Target, a gamma-glutamylcyclotransferase family protein from Rhabditomorpha: MCPRLPIRVFVYGTLKRGEPNANVLTTTDGQHRFIGEGRTKVPYPLIVASKYNIPFVLNEPGKGYQIQGEVYEIDNVKLTILDALEAYPTLYWRQEEKILMSNNTETTAWIYLMRKWRPDIYEHATPMMSNYSSKCDHGREYVVRYVRAKDILEDDYNLYADIQGDDPADPVSKAASRAKAINDRKYPS

Starting design, a 67-residue minibinder: MTALEKLQQIQELLKEEEELIKEAGEQVPDDKDAQSKILVLDINHYNSALYVMMAKEDVEKYNKRQQ

Folding the sequences together gives this model.
Amino acid sequence: MCPRLPIRVFVYGTLKRGEPNANVLTTTDGQHRFIGEGRTKVPYPLIVASKYNIPFVLNEPGKGYQIQGEVYEIDNVKLTILDALEAYPTLYWRQEEKILMSNNTETTAWIYLMRKWRPDIYEHATPMMSNYSSKCDHGREYVVRYVRAKDILEDDYNLYADIQGDDPADPVSKAASRAKAINDRKYPS
Amino acid sequence: MTALEKLQQIQELLKEEEELIKEAGEQVPDDKDAQSKILVLDINHYNSALYVMMAKEDVEKYNKRQQ
């Protein structure tokens, strides 16, 4: 058995080629290889929301569209960097999903998605979409990480609450309460 | 020093770190290896900012339950 199997990740937002965070895949430590374009086999809601116009998929399988995106092959070094970027498992969750590739093959890849969100998230978001572009006319210019960090640190802005709320009864939180490596903290509620 | 006060102190250090990361990156615009490491440092700094805020909220909830 190979001790370092290739990891596949499906990216649908700012990590895609030509998007604002593409350089996280291509310029940071670790291995990356572009595999191809594809879409999720199972439909999901993809929206742009929050004060910072972040694209994210909600873990509501069967709603929305088959999400268009890109599959990369990466190593564990790169996965650790992506996990830090997405604050997995506390902000984003990740799970394996089947991806229908544009060359008519199927693969399995990790996808970062939200397992918790405020009950009114759709009232403050774009309509659901199948394909994200930061250059699209959805009217929601992506706000870079530096500005978000500054607001968090200087103004005590709570990005977590802006997306997920403080509602422990969020339906997705029941299914995703079993966060793995990072979210092993025992929260009494 | 309480847990909340310790976390607040960490937050103040992160504010200073933010500017230093930005300044360091600006001083080596042509060095791809340095830029790669500084980008990872920036990502980890952002992660720390998120976690310090979330930790402060968890500590505040814990303190209320002890009242």

The binder lays two helices across the site. Helix 1 runs along the target helix bearing Y146, K150 and L153. Helix 2 reaches from the target's T28 and D29, over a nonpolar patch of V24, I81, A84 and L85, to the loop holding D156 and Y160. All structures here are predicted, and every verdict on binding is computed from them rather than measured. Each variant is made from the running best and compared with it.

## Variant 1: R65T

What happens when R65T shortens a side chain at the end of binder helix 2?

Prediction: R65T is predicted to be tolerated, with about the same affinity. Neither residue touches the target consistently, which probably explains why the charge is dispensable. Binder M53 loses contact with target D156, and the starting design remains the running best.

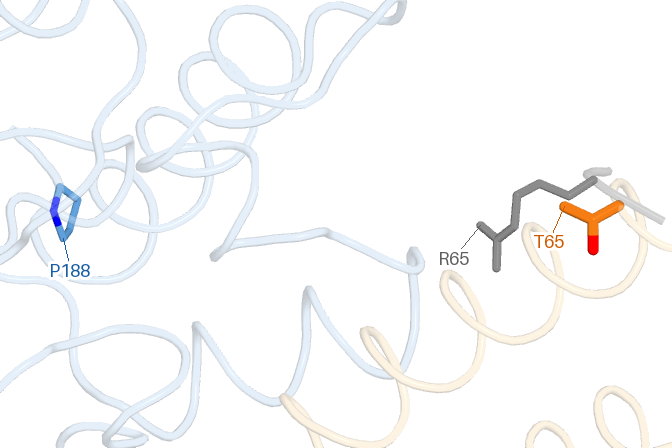
R65T with target P188, showing the old side chain in gray, the new in orange and the target in blue. Only one of the repeated predictions is pictured each time, with dashes for its possible hydrogen bonds; the description keeps to bonds found in a majority of the models.

## Variant 2: S36Y and L50Q

How do S36Y and L50Q, both on binder helix 2, fare together?

Prediction: The pair is predicted to bind far worse and is dropped. Binder S36 normally hydrogen-bonds to target D29 and the T27 backbone, while L50 rests against target I152 and L159. The variant cannot be placed reliably, and neither substitution can be blamed alone.

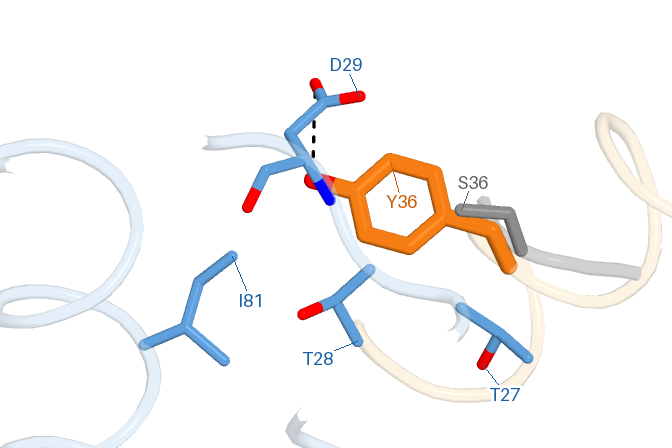
S36Y with target T27, T28, D29 and I81.

## Variant 3: A49M

What does A49M do in the middle of binder helix 2?

Prediction: A49M leaves predicted affinity about level and is not kept. Alanine touches target L153, and methionine also reaches target A149. Binder Q11 and E18 lose some contacts, possibly offsetting that gain.

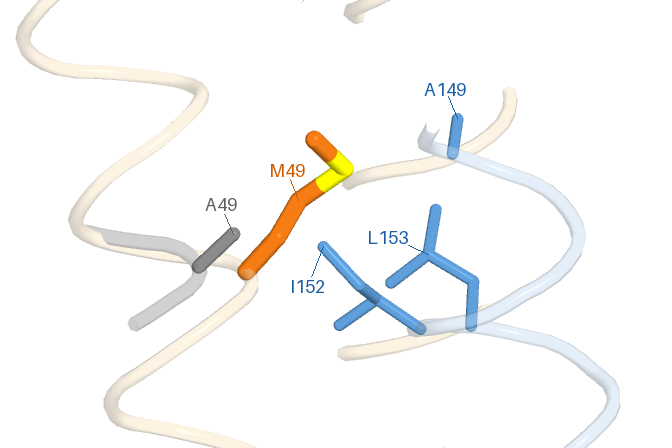
A49M with target A149, I152 and L153.

## Variant 4: M53K

How does binder helix 2 respond to the positive charge of M53K?

Prediction: With M53K, predicted affinity decreases, so methionine stays. It lies against target D156 and N158. Lysine may be costly to shield from water there, but the variant's position is too uncertain to tell.

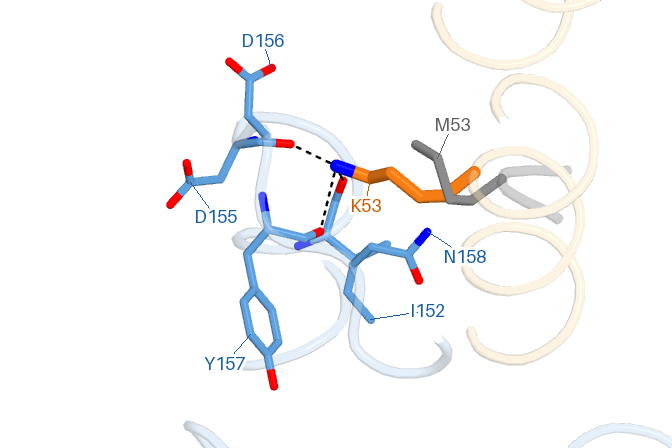
M53K with target I152 and D155 through N158.

## Variant 5: V40N and Y46V

What follows from combining V40N and Y46V on binder helix 2?

Prediction: This variant is far less likely to bind, by the model, and is discarded. Binder V40 contacts target T28 and I81, while Y46 lies along target R145, R148 and A149 and hydrogen-bonds to R148. Losing either nonpolar packing or the aromatic ring could matter, though no dependable pose shows which.

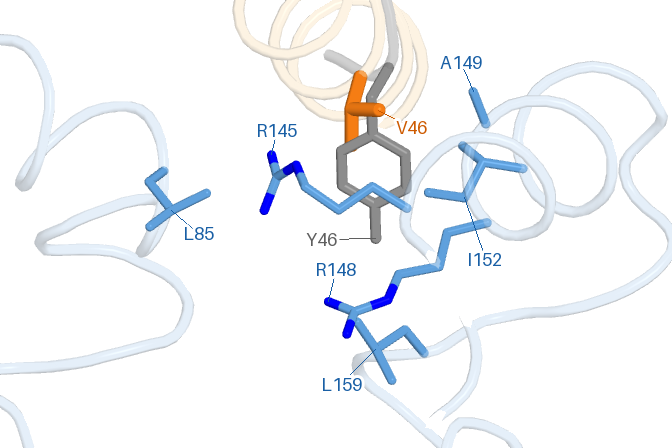
Y46V with target L85, R145, R148, A149, I152 and L159.

## Variant 6: V40W and I43W

What is the effect of V40W and I43W, on neighboring turns of binder helix 2?

Prediction: Together they are predicted to be severely damaging, and neither is kept. Binder I43 nestles against target V24, A84 and L85, with binder V40 alongside. The tryptophans may be too bulky for this patch, although their contacts remain unresolved.

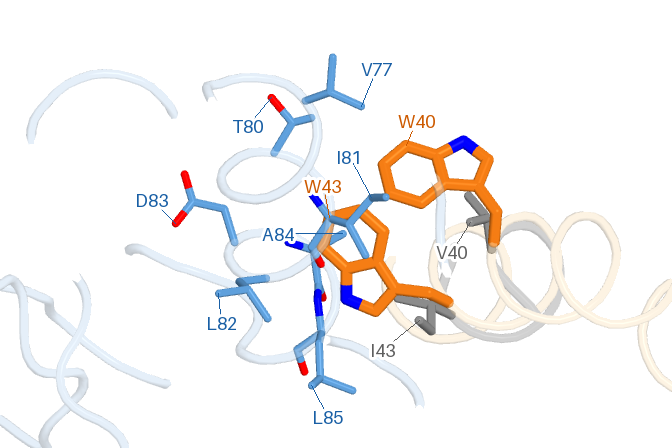
I43W and V40W laid onto the earlier design's pose, with target V77 and T80 through L85.

## Variant 7: Q11F and K15F

How does binder helix 1 fare with the aromatic substitutions Q11F and K15F?

Prediction: Predicted affinity decreases sharply, and the pair is set aside. Binder Q11 hydrogen-bonds to target D156 and the L153 backbone, and K15 touches target L153 and E154. Phenylalanine cannot supply those hydrogen bonds, a plausible cost, but the variant has no trustworthy placement.

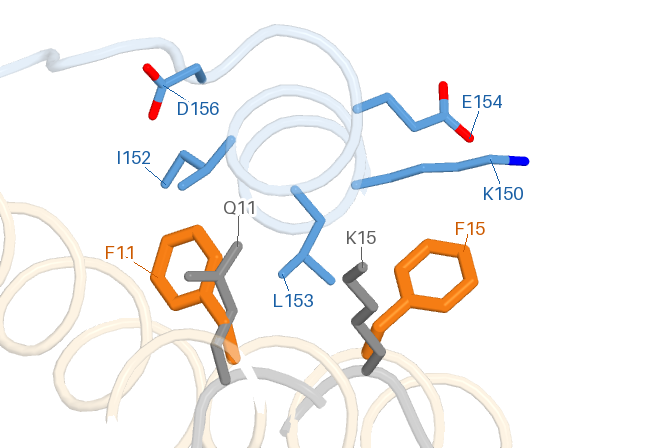
Q11F and K15F with target K150, I152, L153, E154 and D156.

## Variant 8: L50N

What happens when L50N puts a short amide on binder helix 2?

Prediction: L50N is predicted to bind better and becomes the running best. Leucine's contacts with target I152 and L159 give way to asparagine's with target Y160. Binder E57 gains packing against target N158, while binder Q11, E18 and K37 lose contacts. These exchanges do not clearly explain the gain.

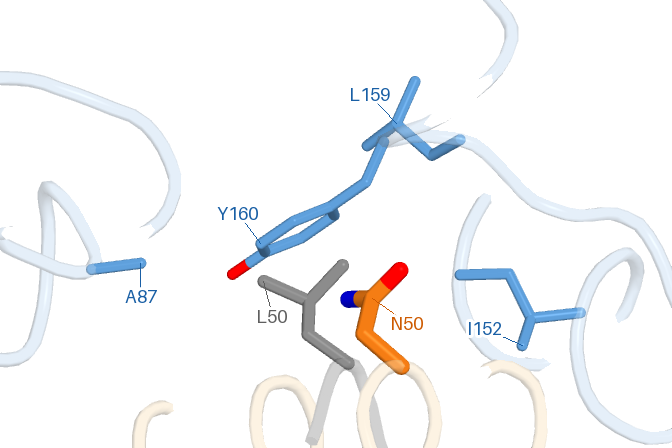
L50N with target A87, I152, L159 and Y160.

## Variant 9: M53R

With N50 in place, what does M53R do on binder helix 2?

Prediction: M53R is inferior by the score and is dropped. Arginine trades methionine's contacts with target D156 and N158 for packing against I152 and a salt bridge to D155. Binder Q11 and K56 both lose their bonds to target D156, suggesting that the new pairing costs more than it returns.

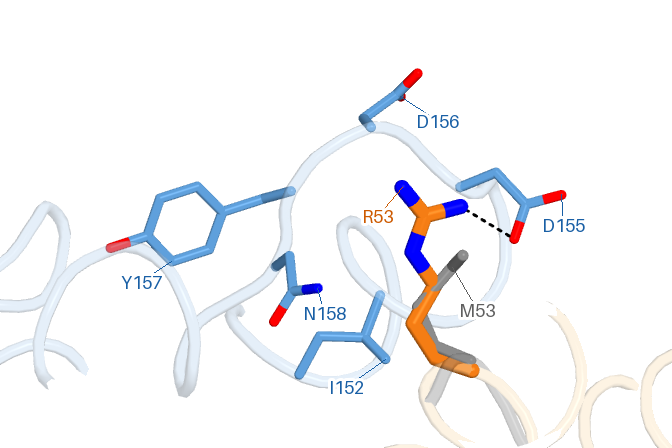
M53R with target I152 and D155 through N158.

## Variant 10: A49V

How does the small branched side chain of A49V affect binder helix 2?

Prediction: Predicted affinity increases with A49V, which joins L50N in the running best. Where alanine touches only target L153, valine also meets target A149 and I152, and binder Q11 regains its hydrogen bond to the L153 backbone. A compact branch seems to fit this nonpolar surface better than methionine's long chain.

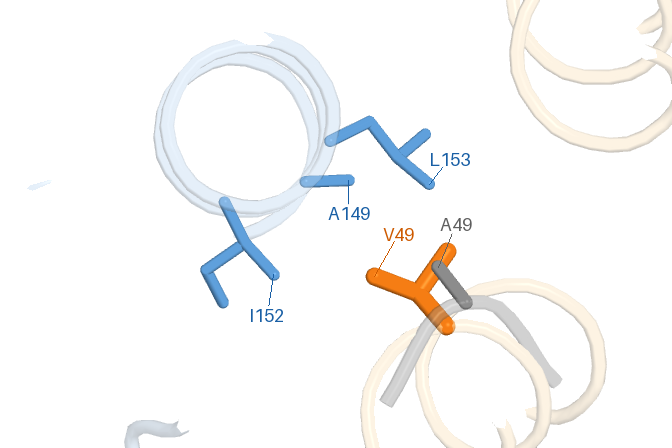
A49V with target A149, I152 and L153.

## Variant 11: M54F

What does M54F, adding a ring to binder helix 2, change?

Prediction: M54F is predicted to bind worse, so methionine remains. It spans target T90 and Y160, whereas phenylalanine touches only Y160. Binder Y51 also loses its packing against T90, so the rigid ring may suit these loops less well.

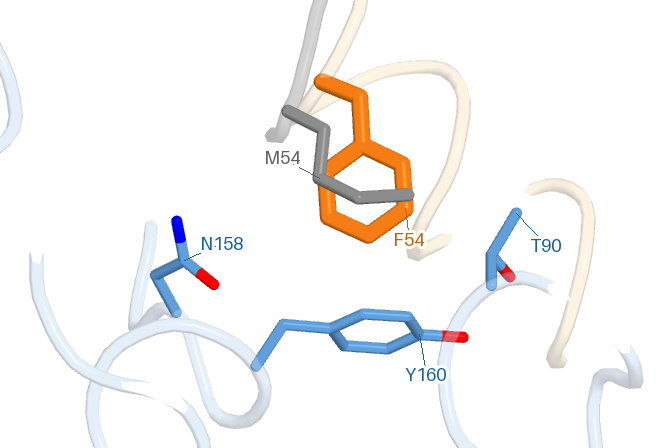
M54F with target T90, N158 and Y160.

## Variant 12: E19G

What happens when E19G removes a side chain from binder helix 1?

Prediction: E19G is about equal by the score and is not adopted. Glutamate hydrogen-bonds to target Y146, while glycine makes no lasting contact. That bond apparently contributes little.

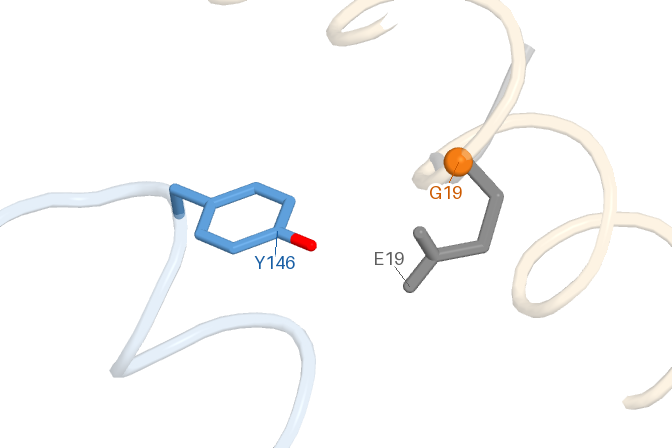
E19G with target Y146.

## Variant 13: I43Y and E57V

How do I43Y and E57V fare together on binder helix 2?

Prediction: By the model, this variant is much less likely to bind, and it is discarded. Tyrosine may crowd isoleucine's place against target V24, A84 and L85. Valine would remove both E57's hydrogen bond to target N158 and its possible repulsion by target D166. With no reliable pose, the effects cannot be separated.

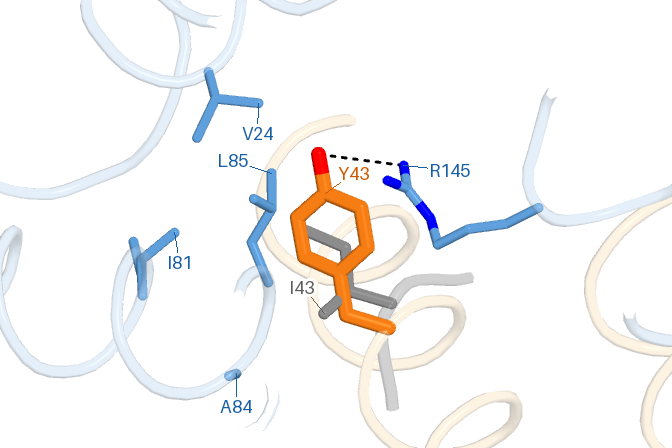
I43Y with target V24, I81, A84, L85 and R145.

## Variant 14: V49K and K56R

What results from V49K and K56R on binder helix 2?

Prediction: The combination is predicted to be damaging and is not kept. Binder R56 preserves the salt bridge to target D156. Binder K49 still touches target I152 and L153 but loses A149, and binder L14 and E18 lose packing too. Charge on a nonpolar surface is a plausible cause, though V49K is not tested alone.

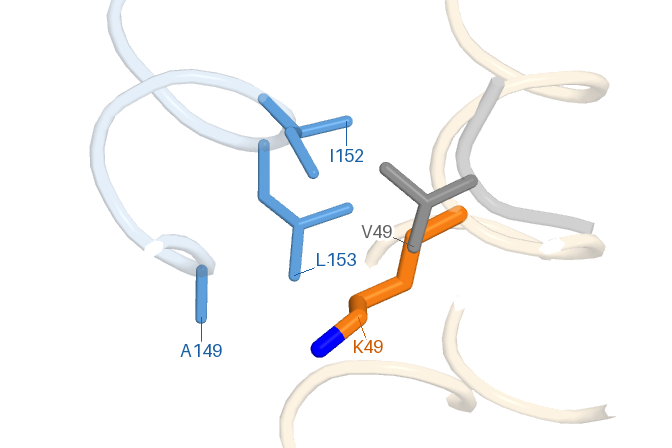
V49K with target A149, I152 and L153.

## Variant 15: E18V and E60K

What happens when E18V on binder helix 1 and E60K on helix 2 replace two glutamates?

Prediction: The pair is superior by the score and enters the running best. Binder V18 keeps contact with target Y146 and K150, giving up A149 and a hydrogen bond to the K150 backbone. Binder K60 only grazes target D156 and A169, where E60 has no steady partner. Binder E57 loses its bond to target N158 but also its proximity to D166. Reduced charge repulsion may help, though neither substitution earns separate credit.

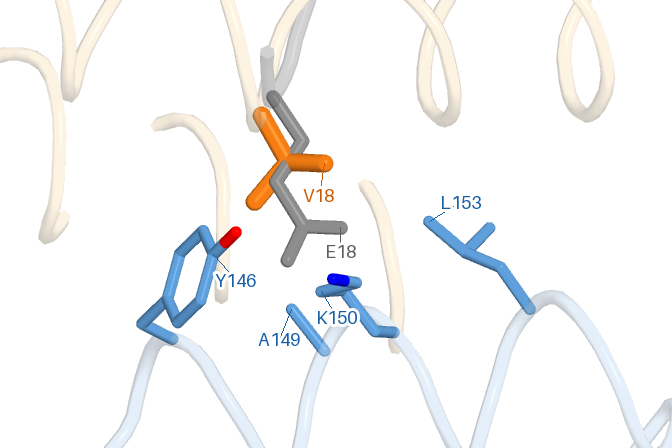
E18V with target Y146, A149, K150 and L153.

## Variant 16: I43E

What does the negative charge of I43E do on binder helix 2?

Prediction: I43E is predicted to bind far worse, so isoleucine stays. Glutamate retains contact with target L85 but loses V24 and A84, probably because a carboxylate is poorly suited to this nonpolar patch.

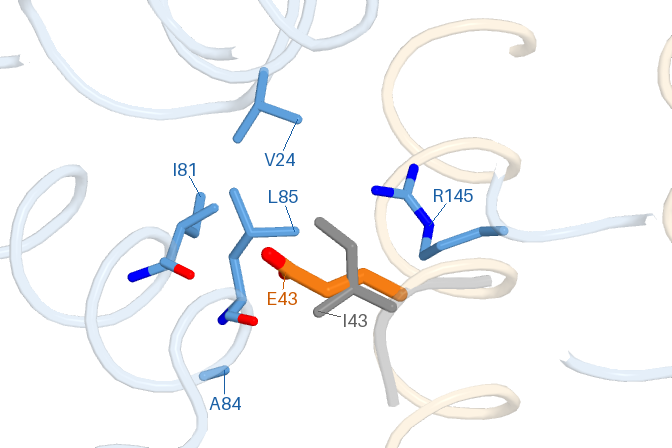
I43E with target V24, I81, A84, L85 and R145.

## The final design

The overall best carries E18V, A49V, L50N and E60K. It is predicted to bind far better than the start, with a confidently modelled interface.

Final sequence: MTALEKLQQIQELLKEEVELIKEAGEQVPDDKDAQSKILVLDINHYNSVNYVMMAKEDVKKYNKRQQ

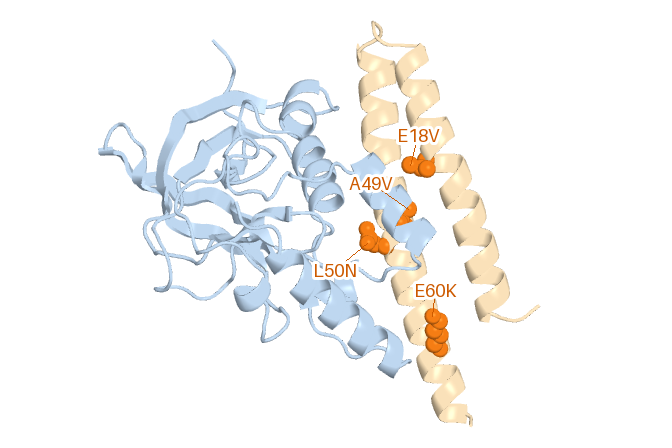
The final complex, with the target pale blue, the binder pale orange and side chains that differ from the start as orange spheres.

## What the target wants

The predictions favor an interface carried mainly by binder helix 2. They prefer isoleucine at 43 against target V24, A84 and L85, compact valine at 49 against target A149, I152 and L153, and asparagine over leucine at 50, beside target Y160. Flexible, uncharged methionine is favored at binder positions 53 and 54.

Binder Q11, K15, S36, V40 and Y46 look worth preserving, and V18 with K60 worth including, though this evidence comes only from paired substitutions. Binder positions 19 and 65 appear permissive. The predictions argue against negative charge at 43, positive charge at 53 and phenylalanine at 54, and, less directly, against large aromatics at 40 and 43 or lysine at 49.